# A nanobody against a DUF721 domain

The starting design was a 120-residue nanobody that sat across a mostly helical surface of a DUF721 domain-containing protein from a Saprospiraceae bacterium. Residues are numbered sequentially along each chain, without an antibody numbering scheme.

Target: MKKNNEQKLNEILAEFKNQKQLKSNLIKKDIMQAWENIFGDFIKSYTLELRYIDNTVIVKLNSSSLKKELMMNRQKILDQLRQRLPELKIHDIEIR

Starting nanobody: EVQLAESGGGLVEPGGSLRLSCAASGRTFSKLIMGWGRQAPGKQRELVATIDSSGSTHYVDSVKGRFTISRDNAKNTVYLQMNSLKPEDTAVYYCNALRLTPDLRLQDSWGQGTQVTVSS

All structures and binding effects here were computed, and none should be taken as an experimental result.

CDR3 laid binder L98, L100, L104 and L106 over a largely hydrophobic patch that included target I38, F39, F42, I43, Y46, L70 and I77. Binder I33 in CDR1 and the framework residues L47 and W110 also reached target F42 or Y46. CDR2 faced a polar stretch, target N62 to S65, where a loop entered a helix.

Each round mutated the template, meaning the best nanobody so far. Mutations were carried forward only when the variant was superior by the score.

## CDR3 and the hydrophobic patch

Round 1 changed I to M at position 33, L to I at 100 and L to Y at 106. The isoleucine had touched target Y46 and L66, and binder L100 had touched target F39, E69 and L70. Binder L106 had rested on target F39 and I43, with a backbone hydrogen bond to F39. Predicted affinity decreased sharply, and the variant could not be placed reliably. Reshaping three packing side chains probably spoiled the fit, though none could be singled out.

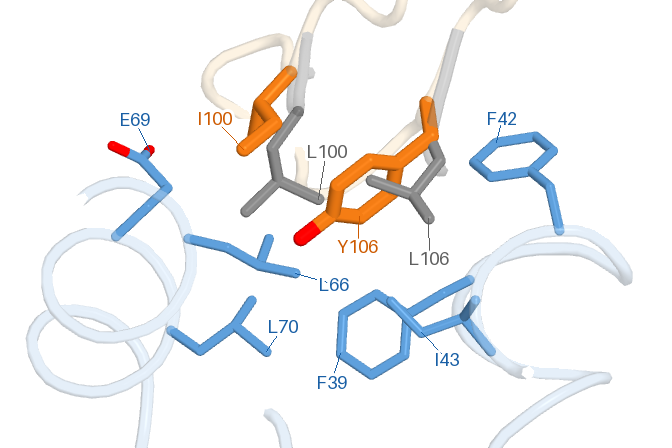
L to Y at 106 and L to I at 100 near target F39, I43 and L70, with old side chains gray, new ones orange and target residues blue. In every panel, a dashed line is a polar contact in that particular model; the description keeps to bonds found in a majority of the models.

Round 2 paired L to Y at position 106 with L to I at 98, where the leucine had lain against target F42 and Y46. The variant was inferior by the score, and its placement was uncertain. Either tyrosine's bulk or isoleucine's branch near the backbone may have disturbed the packing.

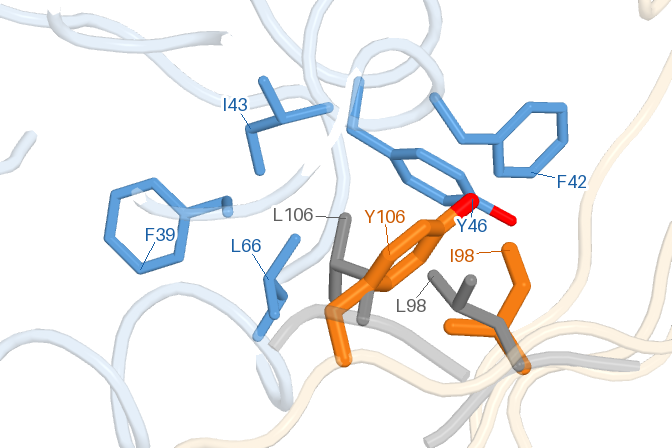
L to Y at 106 and L to I at 98, laid onto the earlier pose beside target F39, F42 and Y46.

## CDR2 and the polar stretch

Round 3 changed D to Q at position 52, whose aspartate had hydrogen-bonded to target S63 and the backbone of S64 and S65. Predicted affinity increased, and this variant became the template. The glutamine lost those bonds and lay against target S65 and K68, while binder T50 gained a hydrogen bond to target S65 and binder I33 reached target E69. The benefit may have come from this resettling of its neighbours.

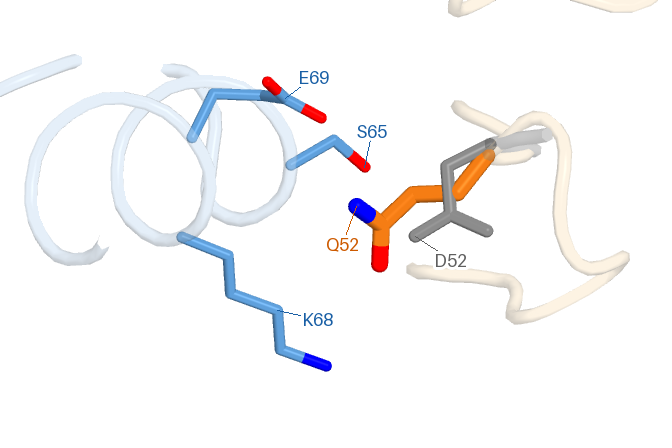
D to Q at 52 near target S65, K68 and E69, with the old binder laid onto the new pose.

Round 4 changed S to D at position 54 and S to Q at 56, two CDR2 serines without lasting target contacts. By the score, the result was inferior. The glutamine hydrogen-bonded to target K68, but the aspartate found no partner. In this arrangement, bringing an unpaired charge near the interface may have cost more than the new bond returned.

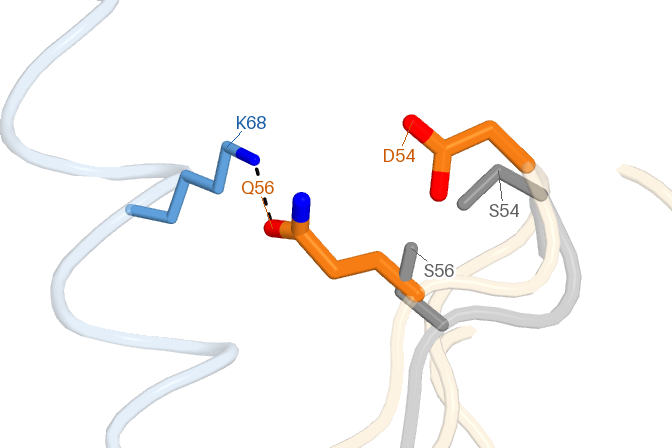
S to Q at 56 and S to D at 54, with target K68.

## CDR1 and CDR3 packing

Round 5 changed I to T at position 33, which in this template touched target S65 and E69. Predicted affinity decreased greatly, and no dependable pose emerged. Threonine is smaller and more polar, so the nonpolar bulk of isoleucine probably helped seat CDR1.

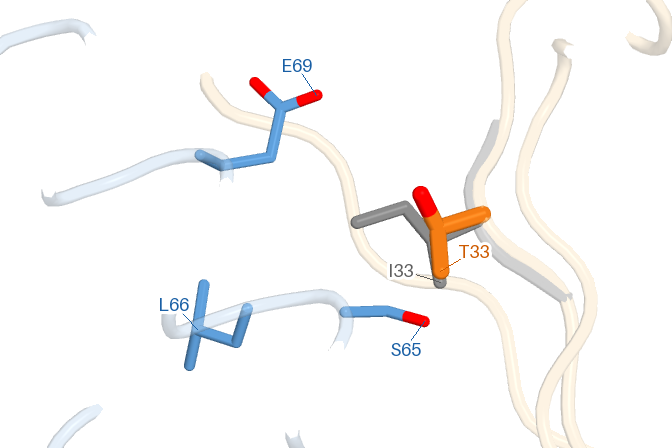
I to T at 33, laid onto the earlier pose near target S65, L66 and E69.

Round 6 changed L to F at position 104. This CDR3 leucine had nestled among target I38, F39, N73, K76 and I77. The variant was far inferior by the score and had no trustworthy placement. Both side chains are hydrophobic, which suggested that the pocket preferred leucine's shape to a larger, flat ring.

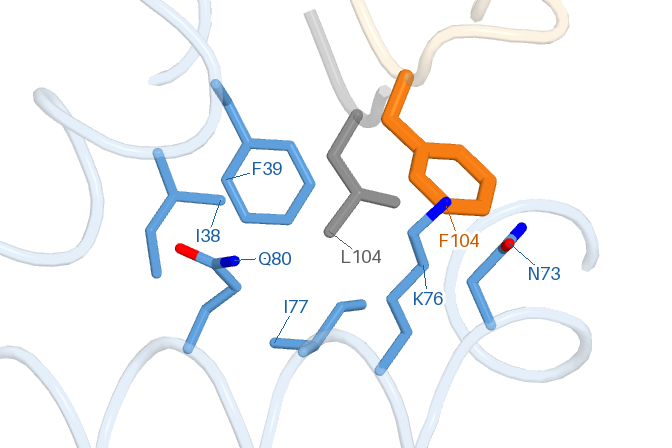
L to F at 104, laid onto the earlier pose among target I38, F39, N73, K76 and I77.

Round 7 combined S to D at position 54, which had no stable contact, with D to S at 108. In this template, that CDR3 aspartate touched target F42 and Y46 and hydrogen-bonded to the tyrosine. A large decrease in predicted affinity followed, and the pose became uncertain. Losing that bond, adding a charge at 54, or both could have been responsible.

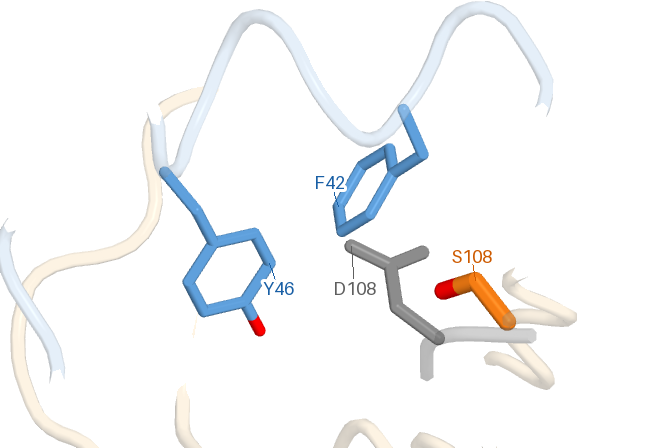
D to S at 108, with target F42 and Y46.

Round 8 changed L to Y at position 104, again in the pocket between target I38, F39 and the helix bearing N73, K76 and I77. Predicted affinity decreased steeply, with no reliable pose. Two single mutations now supported the inference that this pocket disfavored aromatic rings.

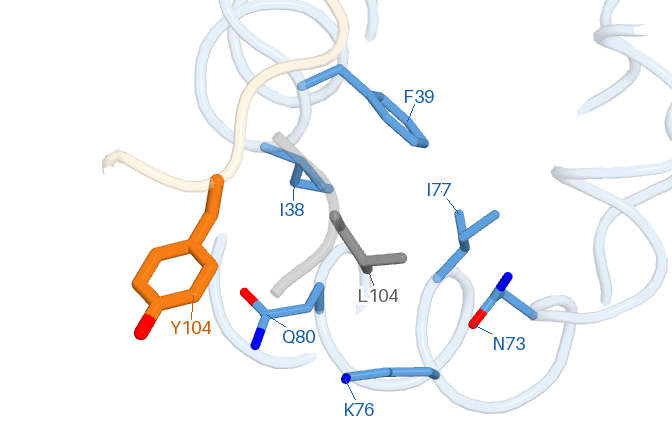
L to Y at 104, laid onto the earlier pose among target I38, F39, N73, K76 and I77.

Round 9 changed L to K at position 98, L to F at 104 and R to Q at 105. The first leucine had touched target Y46, the second had filled its pocket, and the arginine had hydrogen-bonded to the backbone of target N37. The score marked this variant as far inferior, and its position was unresolved. Phenylalanine alone had done comparable harm, so little could be learned about the other two mutations.

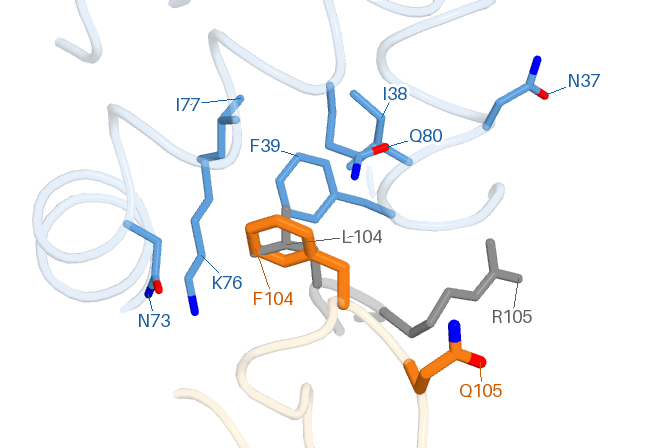
L to F at 104 and R to Q at 105, near target N37, I38, F39 and K76.

## CDR2 along target N62 to K68

Round 10 changed Q to D at position 52, S to D at 54 and S to Q at 56. The glutamine had touched target S65 and K68, while neither serine had a regular partner. Predicted affinity increased, and all three mutations entered the template.

The pose shifted. Binder D52 hydrogen-bonded to target S63, S64 and S65, including the backbone of the latter two. Binder D54 bonded to target S64 and formed a salt bridge with K68, and binder Q56 also bonded to target S64. Binder I33 and T50 returned to target Y46. This variant differed from that of round 4 only at position 52, so the aspartate there probably held the loop where its neighbours could find partners. Aspartate suits the start of a helix, where backbone NH groups lie exposed.

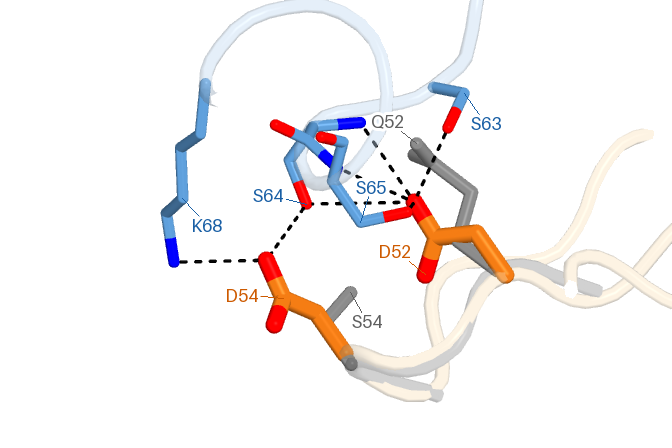
Q to D at 52 and S to D at 54 beside target S63, S64, S65 and K68, with the old binder laid onto the new pose.

Round 11 changed H to N at position 58 and T to G at 101. The histidine had leaned on target N62, and the CDR3 threonine had no persistent contact. This variant was superior by the score and became the template. Binder N58 and Q56 both gained hydrogen bonds to the backbone of target N62, and binder L106 reached target F42. The glycine made no steady contact. A compact amide may have suited the target loop, or glycine may have relaxed CDR3; the two were never separated.

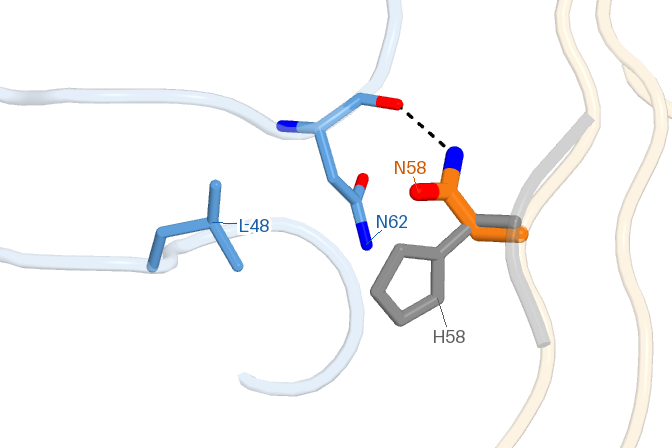
H to N at 58, with target L48 and N62.

## The rim and the core of the interface

Round 12 changed T to D at position 28, a CDR1 site without stable contacts, and D to S at 108, which now touched only target F42. Predicted affinity was essentially unchanged, so the template stayed. The new aspartate found no partner and the serine still met target F42, although binder L47 lost target Y46. Unlike in round 7, position 108 had no hydrogen bond to lose, which may explain its tolerance.

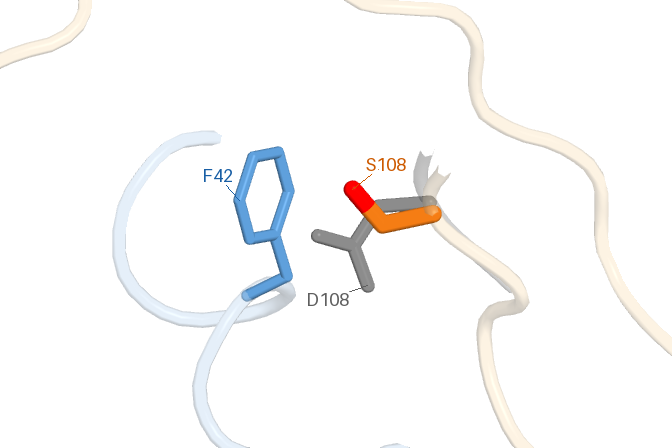
D to S at 108, with target F42.

Round 13 changed Q to T at position 56, R to Y at 99 and P to S at 102. The glutamine had bonded to the backbone of target N62 and S64, the arginine had no regular contact, and the proline's backbone had bonded to target K76. Predicted affinity decreased greatly. The serine kept that bond and the tyrosine stayed free, but the threonine bonded to target K68 instead, and binder I33 and T50 left target Y46. Threonine may have been too short to replace glutamine, though losing proline's rigidity could also have mattered.

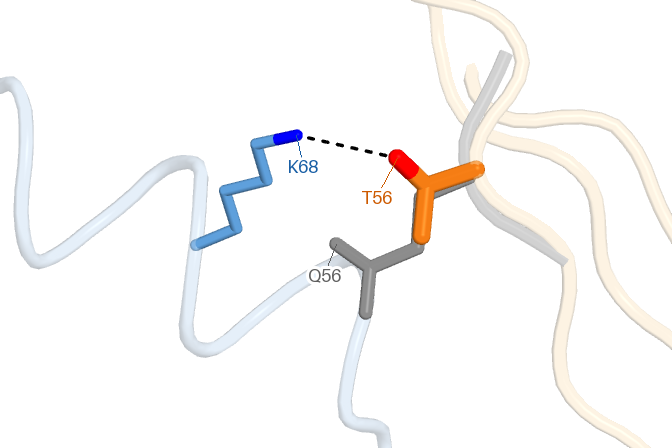
Q to T at 56 near target K68, with the old binder laid onto the new pose.

Round 14 changed D to N at position 52 and Q to S at 56, which together had hydrogen-bonded along target N62 to S65. The variant was far inferior by the score. The pose moved, leaving the asparagine bonded only to target S65 and the serine to target K68, while binder I33 lost target Y46 and L66. The two mutations probably dismantled the network that positioned CDR2.

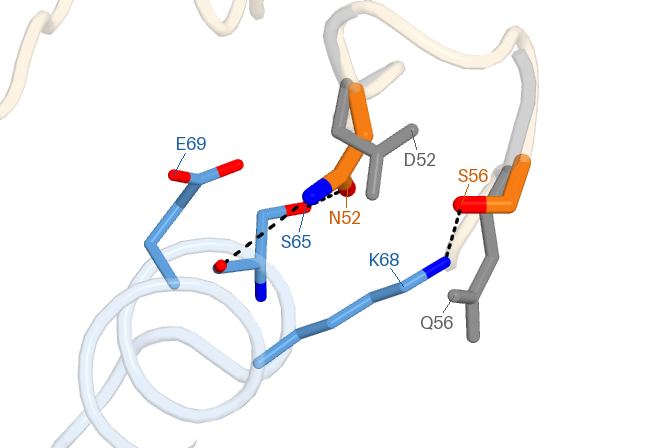
D to N at 52 and Q to S at 56 near target S65, K68 and E69, with the old binder laid onto the new pose.

Round 15 changed I to L at position 33 and L to F at both 104 and 106. The isoleucine had touched target Y46 and L66, binder L104 had occupied its pocket, and binder L106 had covered target F39, F42 and I43. There was a large decrease in predicted affinity. Binder L33 kept only target Y46, while binder F104 retained the pocket contacts. Binder F106 reached toward target L66, E69 and L70 and lost the backbone bond to target F39. The rings could evidently be accommodated, but probably at the expense of fit.

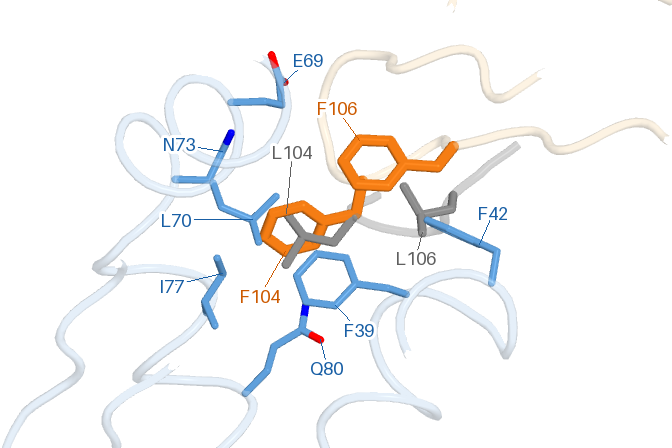
L to F at 104 and 106, among target F39, F42, L70, N73 and I77.

Round 16 changed T to I at position 57, a CDR2 site with no lasting contact, and D to S at 108, beside target F42. The variant was level with the template by the score. The isoleucine engaged nothing steadily and the serine kept its contact, again suggesting that this pose did not need a charge at 108.

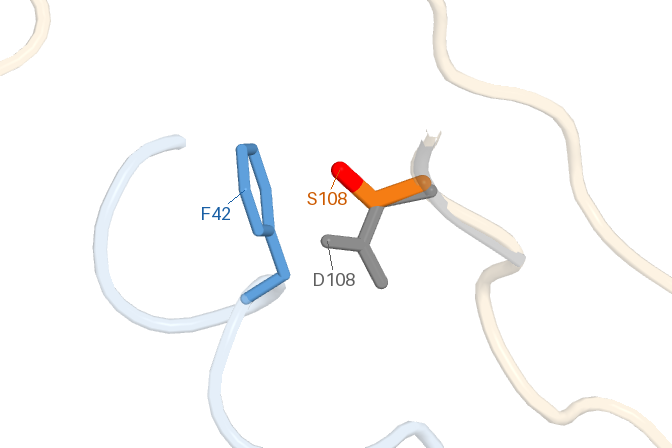
D to S at 108, beside target F42.

Round 17 changed L to F at position 104, R to K at 105 and D to N at 108. These residues had respectively filled the pocket, bonded to the backbone of target N37 and touched target F42. Predicted affinity decreased. The lysine and asparagine preserved their contacts, but the phenylalanine lost target I77. Backbone hydrogen bonds from binder P102 to target K76 and binder S53 to target S65 also disappeared. Given round 6, the ring was the likeliest cause.

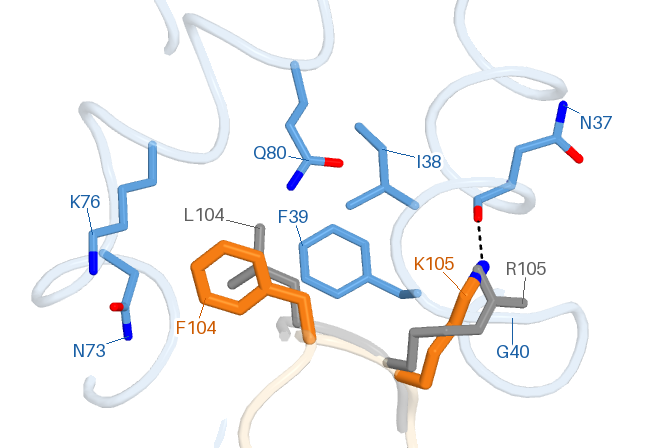
L to F at 104 and R to K at 105, near target N37, I38, F39 and K76.

Round 18 combined T to D at position 28 with T to I at 57, where neither threonine had a steady partner. Predicted affinity hardly moved, and the template was retained. Neither replacement engaged the target, as expected for sites outside the contact surface.

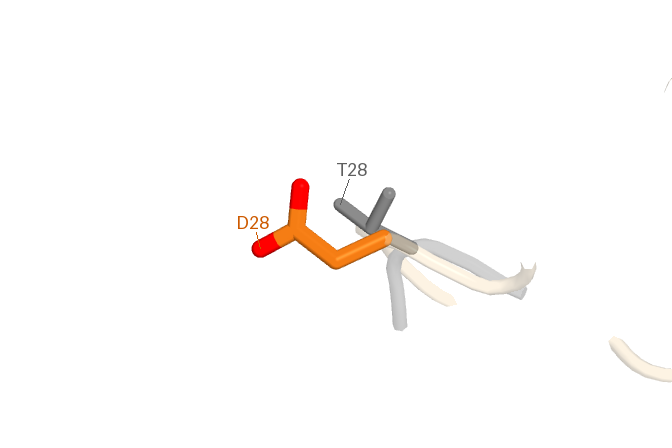
T to D at 28, with no target residue close enough to be drawn.

Round 19 changed T to K at position 50, S to T at 53 and N to Y at 96. The original residues had respectively touched target Y46, hydrogen-bonded to target S65 and touched target F42. The score was about the same, and the mutations were not kept. The threonine preserved the serine's bonds, the lysine added bonds to target N62 and the backbone of S45, and the tyrosine bonded to target Y46. However, binder N58 lost its bond to target N62, and binder I33 and L47 each lost a packing contact. Gains and losses apparently cancelled.

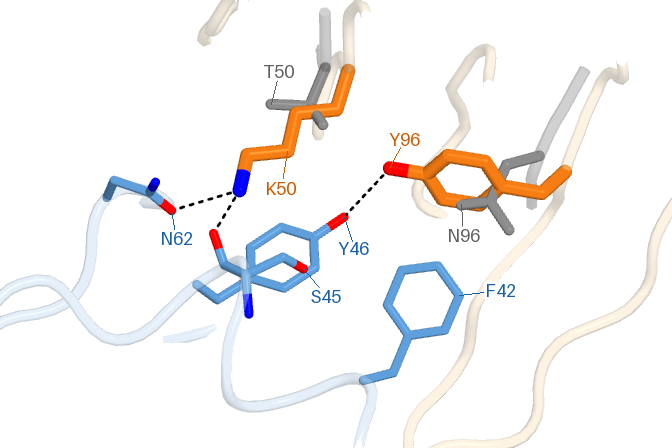
T to K at 50 and N to Y at 96, with target F42, S45, Y46 and N62.

## What this target wants from a binder

The best design was the template from round 11, which had a confidently modelled interface and was far superior to the start by the score. It carried S to D at position 54, S to Q at 56, H to N at 58 and T to G at 101.

Best nanobody: EVQLAESGGGLVEPGGSLRLSCAASGRTFSKLIMGWGRQAPGKQRELVATIDSDGQTNYVDSVKGRFTISRDNAKNTVYLQMNSLKPEDTAVYYCNALRLGPDLRLQDSWGQGTQVTVSS

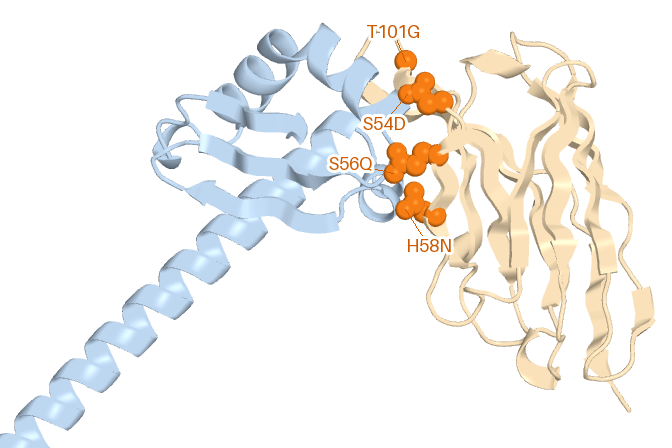
The final complex, with the target pale blue, the binder pale orange and side chains that differ from the start as orange spheres.

On the hydrophobic patch, the predictions favored aliphatic side chains. The clearest cases were binder L104, in the pocket beside target I38, F39 and I77, and binder I33, against target Y46 and L66. Leucines at 98, 100 and 106 completed this surface, although they were only mutated in combinations.

Along the polar stretch, the predictions favored a cooperating set of hydrogen-bonding residues: binder D52 at target S63 to S65, binder D54 paired with target K68, and the amides of binder Q56 and N58 reaching the target backbone at N62. The mutations at 54 and 56 paid off together only with aspartate at 52. Positions 28, 57 and 108 tolerated the mutations tried in the best design without a predicted gain.

The predictions argued against aromatic rings at 104, threonine at 33 and, less directly, rings at 106 or shorter side chains at 56. They also gave no reward for new hydrogen bonds that came at the expense of existing contacts.